Designing an antibody Fv against a Flavobacteriales 4Fe-4S ferredoxin-type domain-containing protein

Target sequence, possibly one domain of the protein: MFIISFQRKKCIGCNYCIESSPLHFKMSKTDGKSFLLNSIKKKNFYILKTNNYFTYLKCKIASTICPVNIIKLFYINCFIKN

Starting antibody: VH: QVQLVQSGAEVKKPGSSVKVSCKASGGTLDLVRLSWVRQAPGQGLEYLGYIFPPTLSTNYNEKFKGRVTITADKSTSTAYMELSSLRSEDTAVYYCARQPPPPRYGKTGEFVWGQGTMVTVSS VL: DVVMTQSPLSLPVTLGQPASISCRSSQSVQVSPDLIFLNWFQQRPGQSPRRLIYKASNRDSGVPDRFSGSGSGTDFTLKISRVEAEDVGVYYCMQDRKPPHTFGQGTKLEIK

Here is the predicted structure of the unmutated complex.
């Protein structure tokens, strides 16, 4: 399972993530910042959980180009004892 | 080194359209914006918009929204800027430019300009 | 839009003397101490522009060390420590923090 984490509060509105991954990031007209589609807010982060490898690849491009480095990707191993 | 070569000068009548090409060689256009900037005779630089070639996503200066269209062909490493409904005040040199993102660490990528394309709009 | 205002617009300088060009933005173009969306370009007569400075103070490749950039937030300066004949041209600041990217009006540097 892949997790995409987005610390929206630190977004600078540069549009790099939106243009590099337009299926997953959109611009908010309210504050000019990006938001991660289909994510859930948990404290200061927006979290998207997915098993879709193409979603992971597209969000990796956005993570690489983000000048403030606020888009993080994690892989969670589903083999848990409990 | 990345080089940008633009199409030749054009003379156009008011109300027509112009399409300027910009071909990249000696490098890739991955993870960079390809921007279009114009300069009227004796005037400063004016930004038109950009395309992000990996996804073909565009962003336009609202001043030109509805008249400017920026496209790219990845197979030929060529971008295009089309300006419609031309007026005499659109007479300018049109530049394409390879605009790298600001680096998080280390040195920047190359910021490269094309040679410019003179577009003259006269009746 | 972020408005970029340069001063002076015309700058006659004696060869070998220093030159200083100011650029002010209507909104901050700085995000952090290390992330500043301010660039300087040189356009020699009859040529395409060339980037001199990125991130307010970093010289681009092949730019002589007599060119230096400084400033923060909304106030920036390009300095030439000793003007040479090849420095004749127009200098532009440009912000790339927020589209549309915008340029200053330009500063024409001339030898008097």
């Amino acid at each position: 399972m892949f997790i995409i984490s987005f610390q929206r509060k630190k977004c600078i509105g540069c549009n790099y993530c939106i243009e590099s991954s337009p299926l997953h990031f959109k611009m908010s007209k309210t504050d000019g910042k990006s938001f991660l589609l289909n994510s859930i807010k948990k404290k200061n982060f927006y979290i998207l959980k997915t098993n879709n490898y193409f979603t992971y690849l597209k969000c990796k491009i956005a993570s690489t180009i983000c000048p403030v480095n606020i888009i993080k990707l994690f892989y969670i191993n589903c083999f848990i004892k409990n | 080194q990345v080089q940008l070569v633009q199409s030749g000068a054009e003379v156009k009548k008011p109300g027509s359209s112009v399409k300027v090409s910009c071909k990249a060689s000696g490098g890739t256009l991955d993870l960079v914006r390809l921007s279009w900037v114009r300069q009227a005779p004796g005037q400063g630089l004016e930004y038109l918009g950009y395309i992000f070639p990996p996804t073909l996503s565009t962003n336009y200066n609202e001043k030109f929204k509805g008249r400017v269209t920026i496209t790219a062909d990845k197979s030929t490493s060529t971008a295009y800027m089309e300006l419609s409904s031309l007026r005499s005040e659109d007479t300018a040199v049109y530049y394409c430019a390879r605009q790298p993102p600001p680096p998080r660490y280390g040195k920047t990528g190359e910021f490269v300009w094309g040679q410019g394309t003179m577009v003259t709009v006269s009746s | 839009d972020v408005v970029m205002t340069q001063s002076p617009l015309s700058l006659p300088v004696t060869l070998g003397q220093p030159a200083s060009i100011s650029c002010r933005s209507s909104q901050s173009v700085q995000v952090s101490p290390d992330l500043i969306f301010l660039n300087w370009f040189q356009q020699r007569p009859g040529q395409s522009p060339r980037r001199l400075i990125y991130k307010a103070s970093n010289r681009d490749s092949g730019v002589p060390d007599r060119f230096s950039g400084s400033g923060s937030g909304t106030d920036f300066t390009l300095k030439i420590s000793r003007v040479e004949a090849e420095d004749v041209g127009v200098y532009y600041c440009m912000q790339d923090r927020k589209p549309p990217h915008t340029f200053g009006q330009g500063t024409k540097l001339e030898i008097k």

The target site combines helical residues, including Tyr16, Glu19, Ser20, Thr64 and Ile65, with loop residues such as Ile12 to Asn15, Pro22 and Pro67. Antibody residues are marked heavy or light and numbered sequentially along each chain; unmarked residues are the target's. Every structure and binding outcome here is computed, not measured. Each variant is made from and compared with the working design, the best so far.

1. Is the variant with serine in place of light Pro99 worse at binding than the starting antibody? Result: No, it is predicted to be about equivalent, and is not kept. The proline only grazes Gly13, Cys14 and Asn15, and serine makes no lasting contact, so little seems at stake.

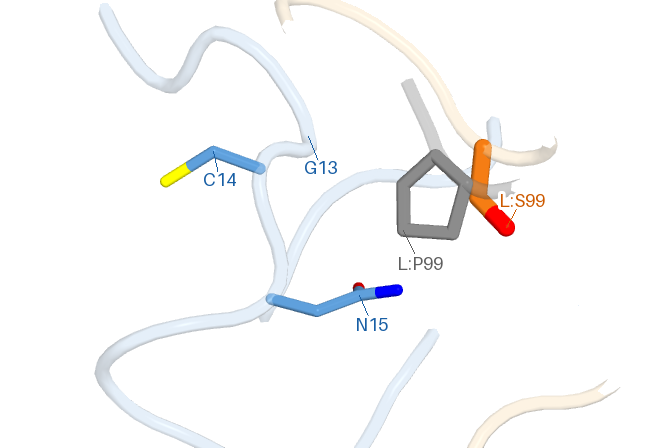
Serine (orange) replaces light Pro99 (gray) beside target Gly13, Cys14 and Asn15 (blue). Dashes in these pictures mark polar contacts in a single prediction; the text counts only contacts that most of the models share.

2. What happens with lysine in place of heavy Tyr50, isoleucine in place of heavy Phe52, leucine in place of light Val31 and lysine in place of light Arg97? Result: Predicted binding deteriorates sharply. The original tyrosine hydrogen-bonds to Glu19, and the phenylalanine rests against Glu19, Ser20 and Ile65. Losing both rings may matter, but the variant cannot be placed reliably and no substitution is isolated.

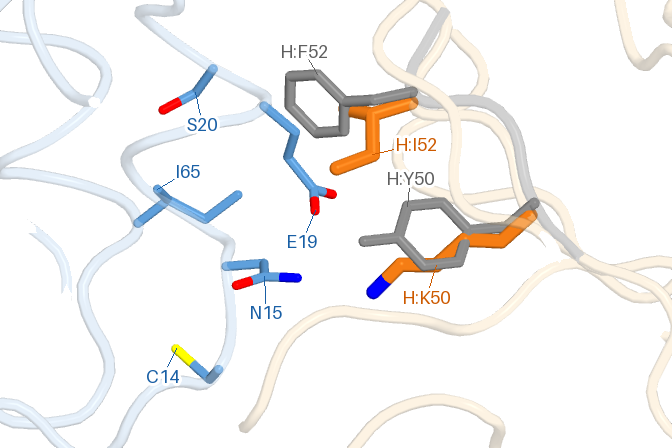
Heavy Ile52 and heavy Lys50, overlaid on the earlier pose, with target Glu19, Ser20 and Ile65.

3. Is affinity lost or gained with isoleucine in place of heavy Leu31, glycine in place of heavy Ser57, serine in place of heavy Pro102 and asparagine in place of light Pro99? Result: Predicted affinity falls. Heavy Ser57 lies against Glu19, while the other three original residues only brush the target. With the new arrangement uncertain, the cause stays open.

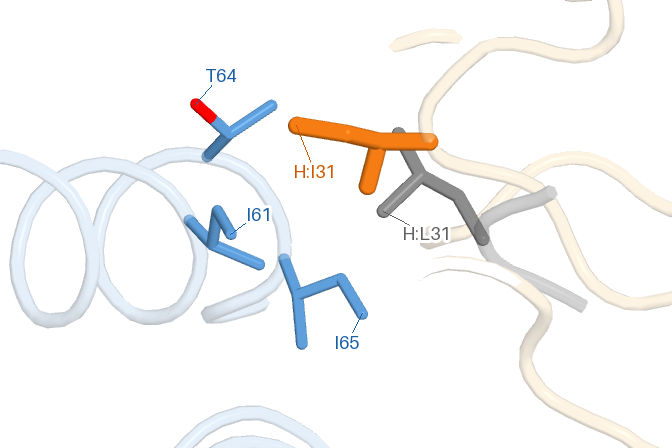
Isoleucine replaces heavy Leu31 near target Ile61, Thr64 and Ile65.

4. Does lysine in place of light Val31 tighten or loosen the modelled complex? Result: It loosens it. Valine makes a nonpolar contact with Ile12. No dependable pose emerges with lysine, whose long, charged side chain probably suits that patch poorly.

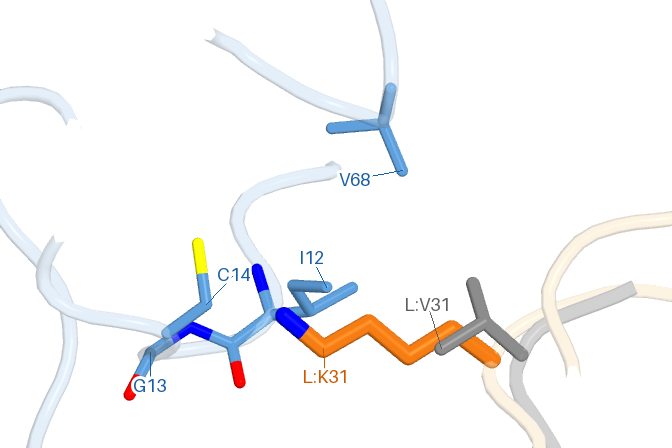
Light Lys31, overlaid on the earlier pose, with target Ile12 and Val68.

5. Is binding worse with asparagine in place of heavy Phe52? Result: Yes, it is predicted to be worse. The variant's placement is unclear, but a small polar amide probably cannot cover Glu19, Ser20 and Ile65 as the ring does.

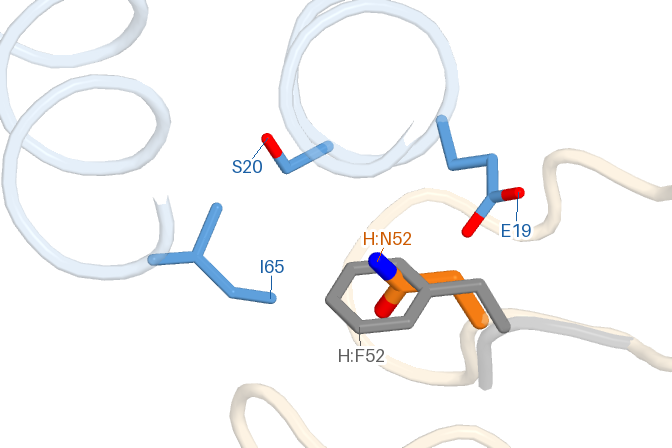
Asparagine replaces heavy Phe52 near target Glu19, Ser20 and Ile65.

6. What happens with glutamate in place of heavy Phe52, aspartate in place of heavy Thr55, threonine in place of heavy Ser57 and isoleucine in place of light Leu35? Result: Computed binding deteriorates greatly. All three original heavy residues meet Glu19, with heavy Thr55 hydrogen-bonding to its backbone, while the leucine touches Pro67. Two new acids might repel Glu19, though four substitutions and an unsettled pose leave that unproven.

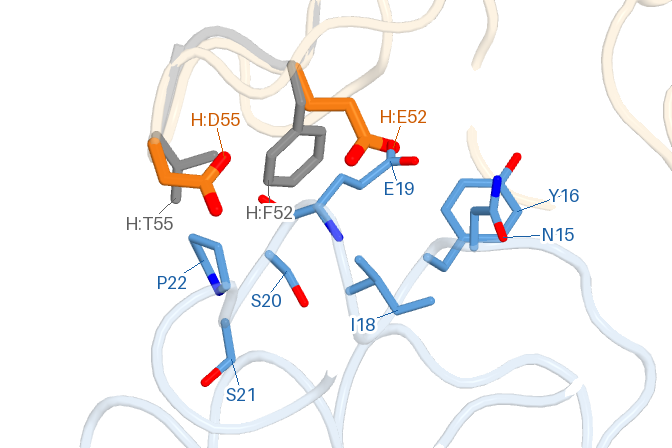
Heavy Glu52 and heavy Asp55, overlaid on the earlier pose, with target Glu19, Ser20 and Pro22.

7. Can you tell whether tyrosine in place of heavy Arg104 loses or gains affinity? Result: It is predicted to lose affinity. Arginine hydrogen-bonds to Asn69 and the backbones of Ser63, Thr64 and Cys66. Tyrosine's contacts are uncertain, but one hydroxyl is unlikely to reproduce that network.

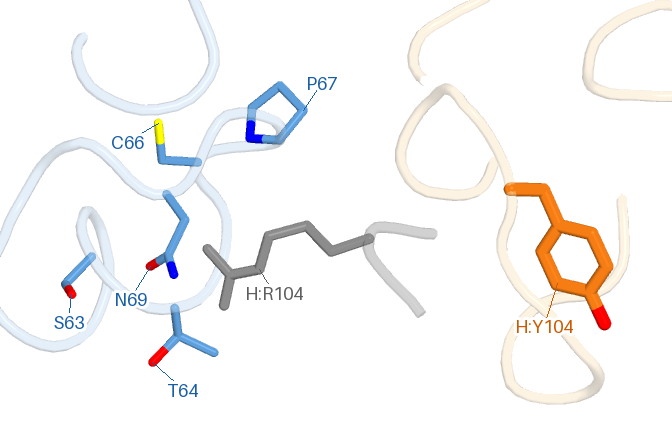
Heavy Tyr104, overlaid on the earlier pose, with target Ser63, Thr64, Cys66 and Asn69.

8. Does proline in place of heavy Phe52 tighten or loosen the complex? Result: The modelled complex loosens. Its geometry is doubtful, but proline probably lacks the reach to span Glu19, Ser20 and Ile65, and may also distort the loop.

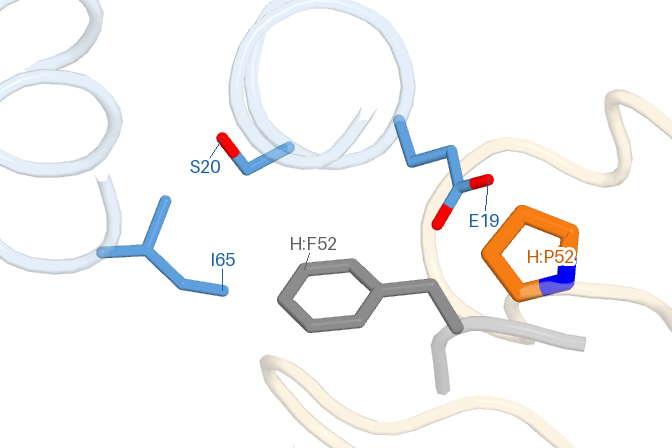
Proline replaces heavy Phe52 near target Glu19, Ser20 and Ile65.

9. Is binding worse with lysine in place of both heavy Arg33 and heavy Tyr50, arginine in place of light Val31 and tyrosine in place of light Leu35? Result: Yes, predicted binding is worse. Heavy Arg33 forms a salt bridge with Glu19 and hydrogen-bonds to Tyr16 and the Cys14 backbone. Lysine keeps the charge but not the branched hydrogen-bonding tip. No trustworthy pose emerges, and the other substitutions could equally be responsible.

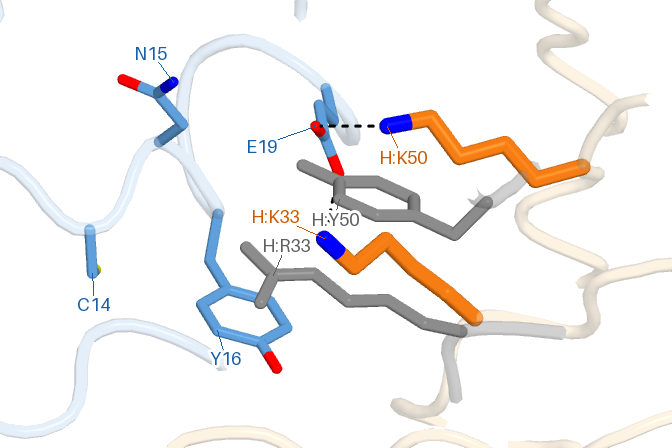
Lysines replace heavy Arg33 and heavy Tyr50 near target Cys14, Tyr16 and Glu19.

10. What happens with proline in place of heavy Glu110? Result: Predicted binding improves, and this becomes the working design. Neither residue holds a target contact. Elsewhere, heavy Tyr50 gains a hydrogen bond to Asn15 and light Lys98 meets Gly13, while heavy Phe52 leaves Ile65 and heavy Pro101 leaves Tyr16. The effect seems indirect, perhaps through reshaping the third heavy-chain binding loop.

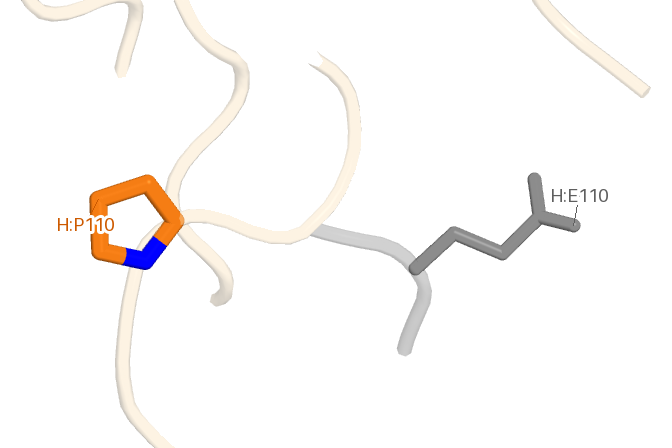
Proline replaces heavy Glu110, with the old antibody overlaid on the new pose and no target residue nearby.

11. Is affinity lost or gained with phenylalanine in place of heavy Arg33, glutamate in place of heavy Pro102, glutamine in place of heavy Arg104 and serine in place of light Arg97? Result: Predicted affinity drops steeply. Phenylalanine cannot keep the Glu19 salt bridge, and the other positions risk their contacts with Tyr16, Asn69 and Ile12, respectively. The new interface is unresolved, so blame cannot be apportioned.

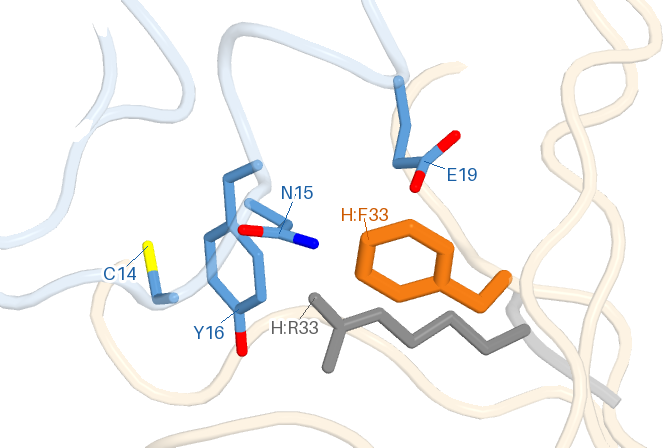
Phenylalanine replaces heavy Arg33 near target Cys14, Tyr16 and Glu19.

12. Does leucine in place of heavy Pro54 tighten or loosen the modelled complex? Result: It loosens it. Neither residue steadily touches the target, yet heavy Tyr50 loses its bond to Asn15 and light Lys98 parts from Gly13. Removing proline may shift the loop.

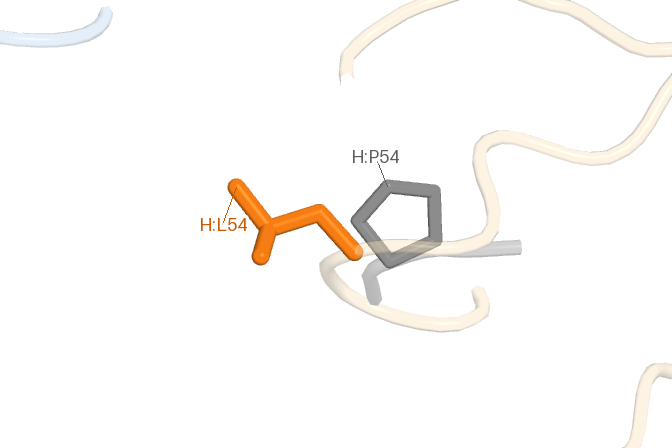
Leucine replaces heavy Pro54, with no target residue close enough to draw.

13. Is binding worse with tyrosine in place of heavy Ser57, methionine in place of heavy Pro101, leucine in place of heavy Arg104 and lysine in place of light Val31? Result: Yes, it is predicted to be far worse. Leucine cannot supply arginine's hydrogen bond to Asn69, and the lysine, already unfavorable alone, replaces a valine touching Ile12 and Val68. Both are only suspects, since the variant finds no convincing orientation.

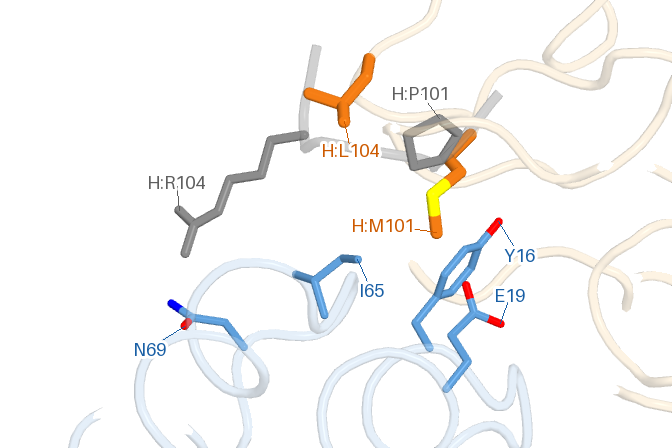
Heavy Leu104 and heavy Met101, overlaid on the earlier pose, with target Tyr16, Ile65 and Asn69.

14. What happens with lysine in place of heavy Phe52? Result: Predicted binding deteriorates severely. The ring lies against Glu19 and Ser20. Lysine's position is uncertain, but any attraction to Glu19 apparently fails to compensate for losing that broad, flat surface.

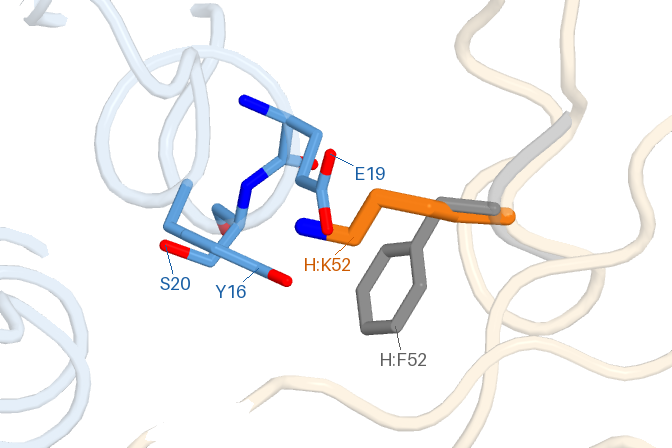
Heavy Lys52, overlaid on the earlier pose, with target Tyr16, Glu19 and Ser20.

15. Is affinity lost or gained with serine in place of heavy Thr28, leucine in place of heavy Pro54, isoleucine in place of heavy Ser57 and lysine in place of light Pro99? Result: Predicted affinity rises, and all four enter the working design. Isoleucine keeps the Glu19 contact and extends its nonpolar bulk to Pro22. Lysine trades proline's contacts with Cys14 and Asn15 for a hydrogen bond to the Cys14 backbone. Heavy Ser28 makes no lasting contact, and the leucine, unfavorable alone, just skims Ser20. Heavy Phe52 regains Ile65, though some contacts elsewhere lapse. Isoleucine and lysine are plausible contributors, but neither is tested alone.

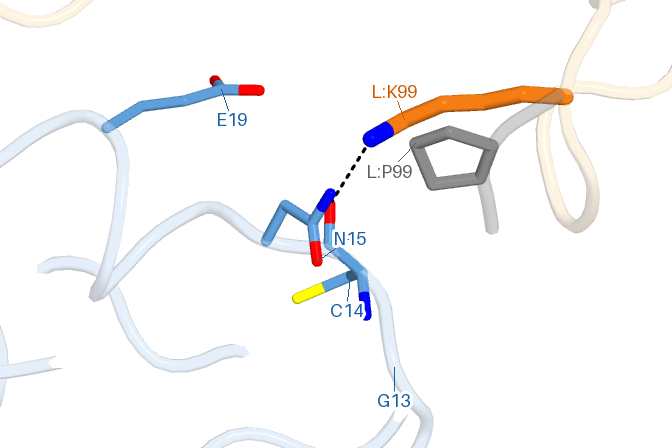
Lysine replaces light Pro99 near target Gly13, Cys14 and Asn15.

16. Does tryptophan in place of heavy Pro103 tighten or loosen the modelled complex? Result: It tightens it, and joins the working design. Where proline has no stable contact, tryptophan settles against Tyr16 and Pro67 and hydrogen-bonds to the Ile65 backbone. Heavy Phe52 also reaches Tyr16, while heavy Arg104 meets Ile65 but gives up bonds to Ser63 and Asn69. The large ring's added contacts probably outweigh those losses.

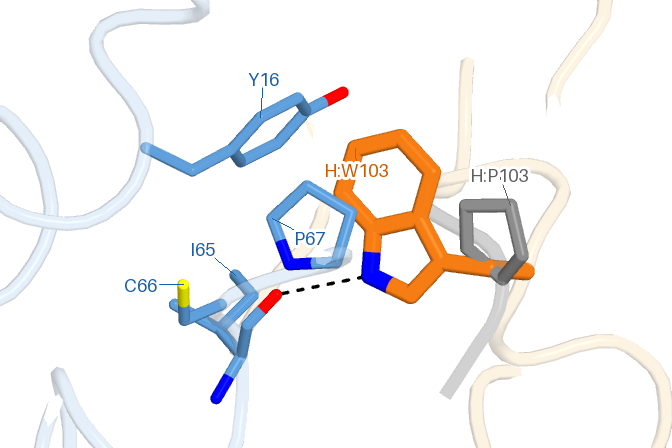
Tryptophan replaces heavy Pro103 near target Tyr16, Ile65 and Pro67.

17. Is binding worse with threonine in place of heavy Tyr50, tyrosine in place of heavy Leu54, lysine in place of heavy Arg104 and arginine in place of light Leu35? Result: Yes, predicted binding is much worse. Threonine scarcely reaches Glu19, losing the hydrogen bond, and lysine keeps the Thr64 backbone bond but leaves Ile65. Light Lys99 also loses its Cys14 bond. The new tyrosine leans on Ile61, and arginine swaps nonpolar contact with Pro67 for a backbone bond. These gains apparently fall short, though no single cause is isolated.

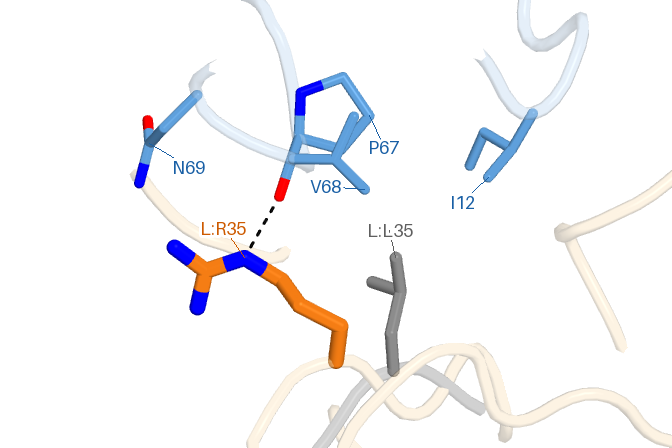
Arginine replaces light Leu35 near target Ile12, Pro67 and Val68.

18. What happens with alanine in place of heavy Pro100? Result: Predicted binding stays about level, and the working design stands. Proline only grazes Tyr16, so alanine's lack of contact probably costs little.

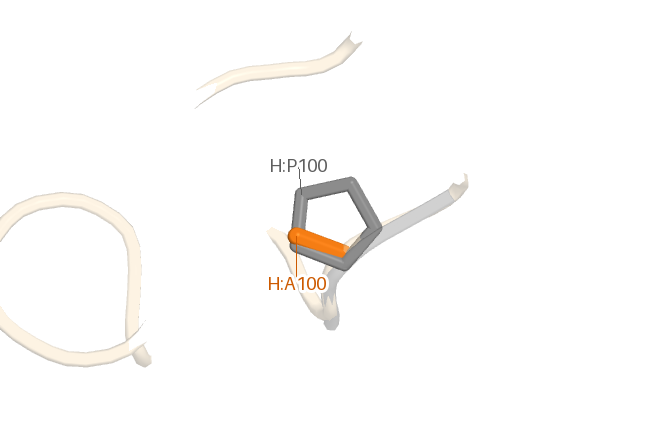
Alanine replaces heavy Pro100, with no target residue close enough to draw.

The best design is variant 16, predicted to bind far better than the start: VH: QVQLVQSGAEVKKPGSSVKVSCKASGGSLDLVRLSWVRQAPGQGLEYLGYIFPLTLITNYNEKFKGRVTITADKSTSTAYMELSSLRSEDTAVYYCARQPPPWRYGKTGPFVWGQGTMVTVSS VL: DVVMTQSPLSLPVTLGQPASISCRSSQSVQVSPDLIFLNWFQQRPGQSPRRLIYKASNRDSGVPDRFSGSGSGTDFTLKISRVEAEDVGVYYCMQDRKKPHTFGQGTKLEIK

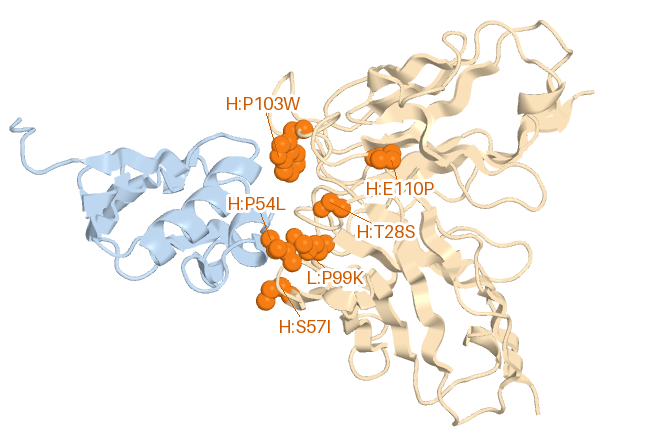
The final complex shows the target in pale blue, the antibody in pale orange and substituted side chains as orange spheres.

What, then, does this target want? Around Tyr16 and Glu19, the predictions favor heavy Arg33 for a salt bridge, heavy Tyr50 and heavy Thr55 for hydrogen bonds, and the aromatic ring of heavy Phe52, where every replacement tried alone fares worse. Along Thr64 to Pro67, they favor bulky heavy Trp103 and hydrogen-bonding heavy Arg104. On the light chain, nonpolar Val31, Leu35 and Phe37 cover target Ile12 and Pro67.

The predictions also favor heavy Pro110, away from the contact surface, and the group of substitutions that includes nonpolar heavy Ile57 and backbone-bonding light Lys99. They disfavor lysine at light position 31, tyrosine at heavy position 104, and small or charged side chains at heavy position 52. Less certainly, because the evidence comes from combined substitutions, they argue against adding acids near Glu19 or replacing heavy Arg33 and heavy Tyr50.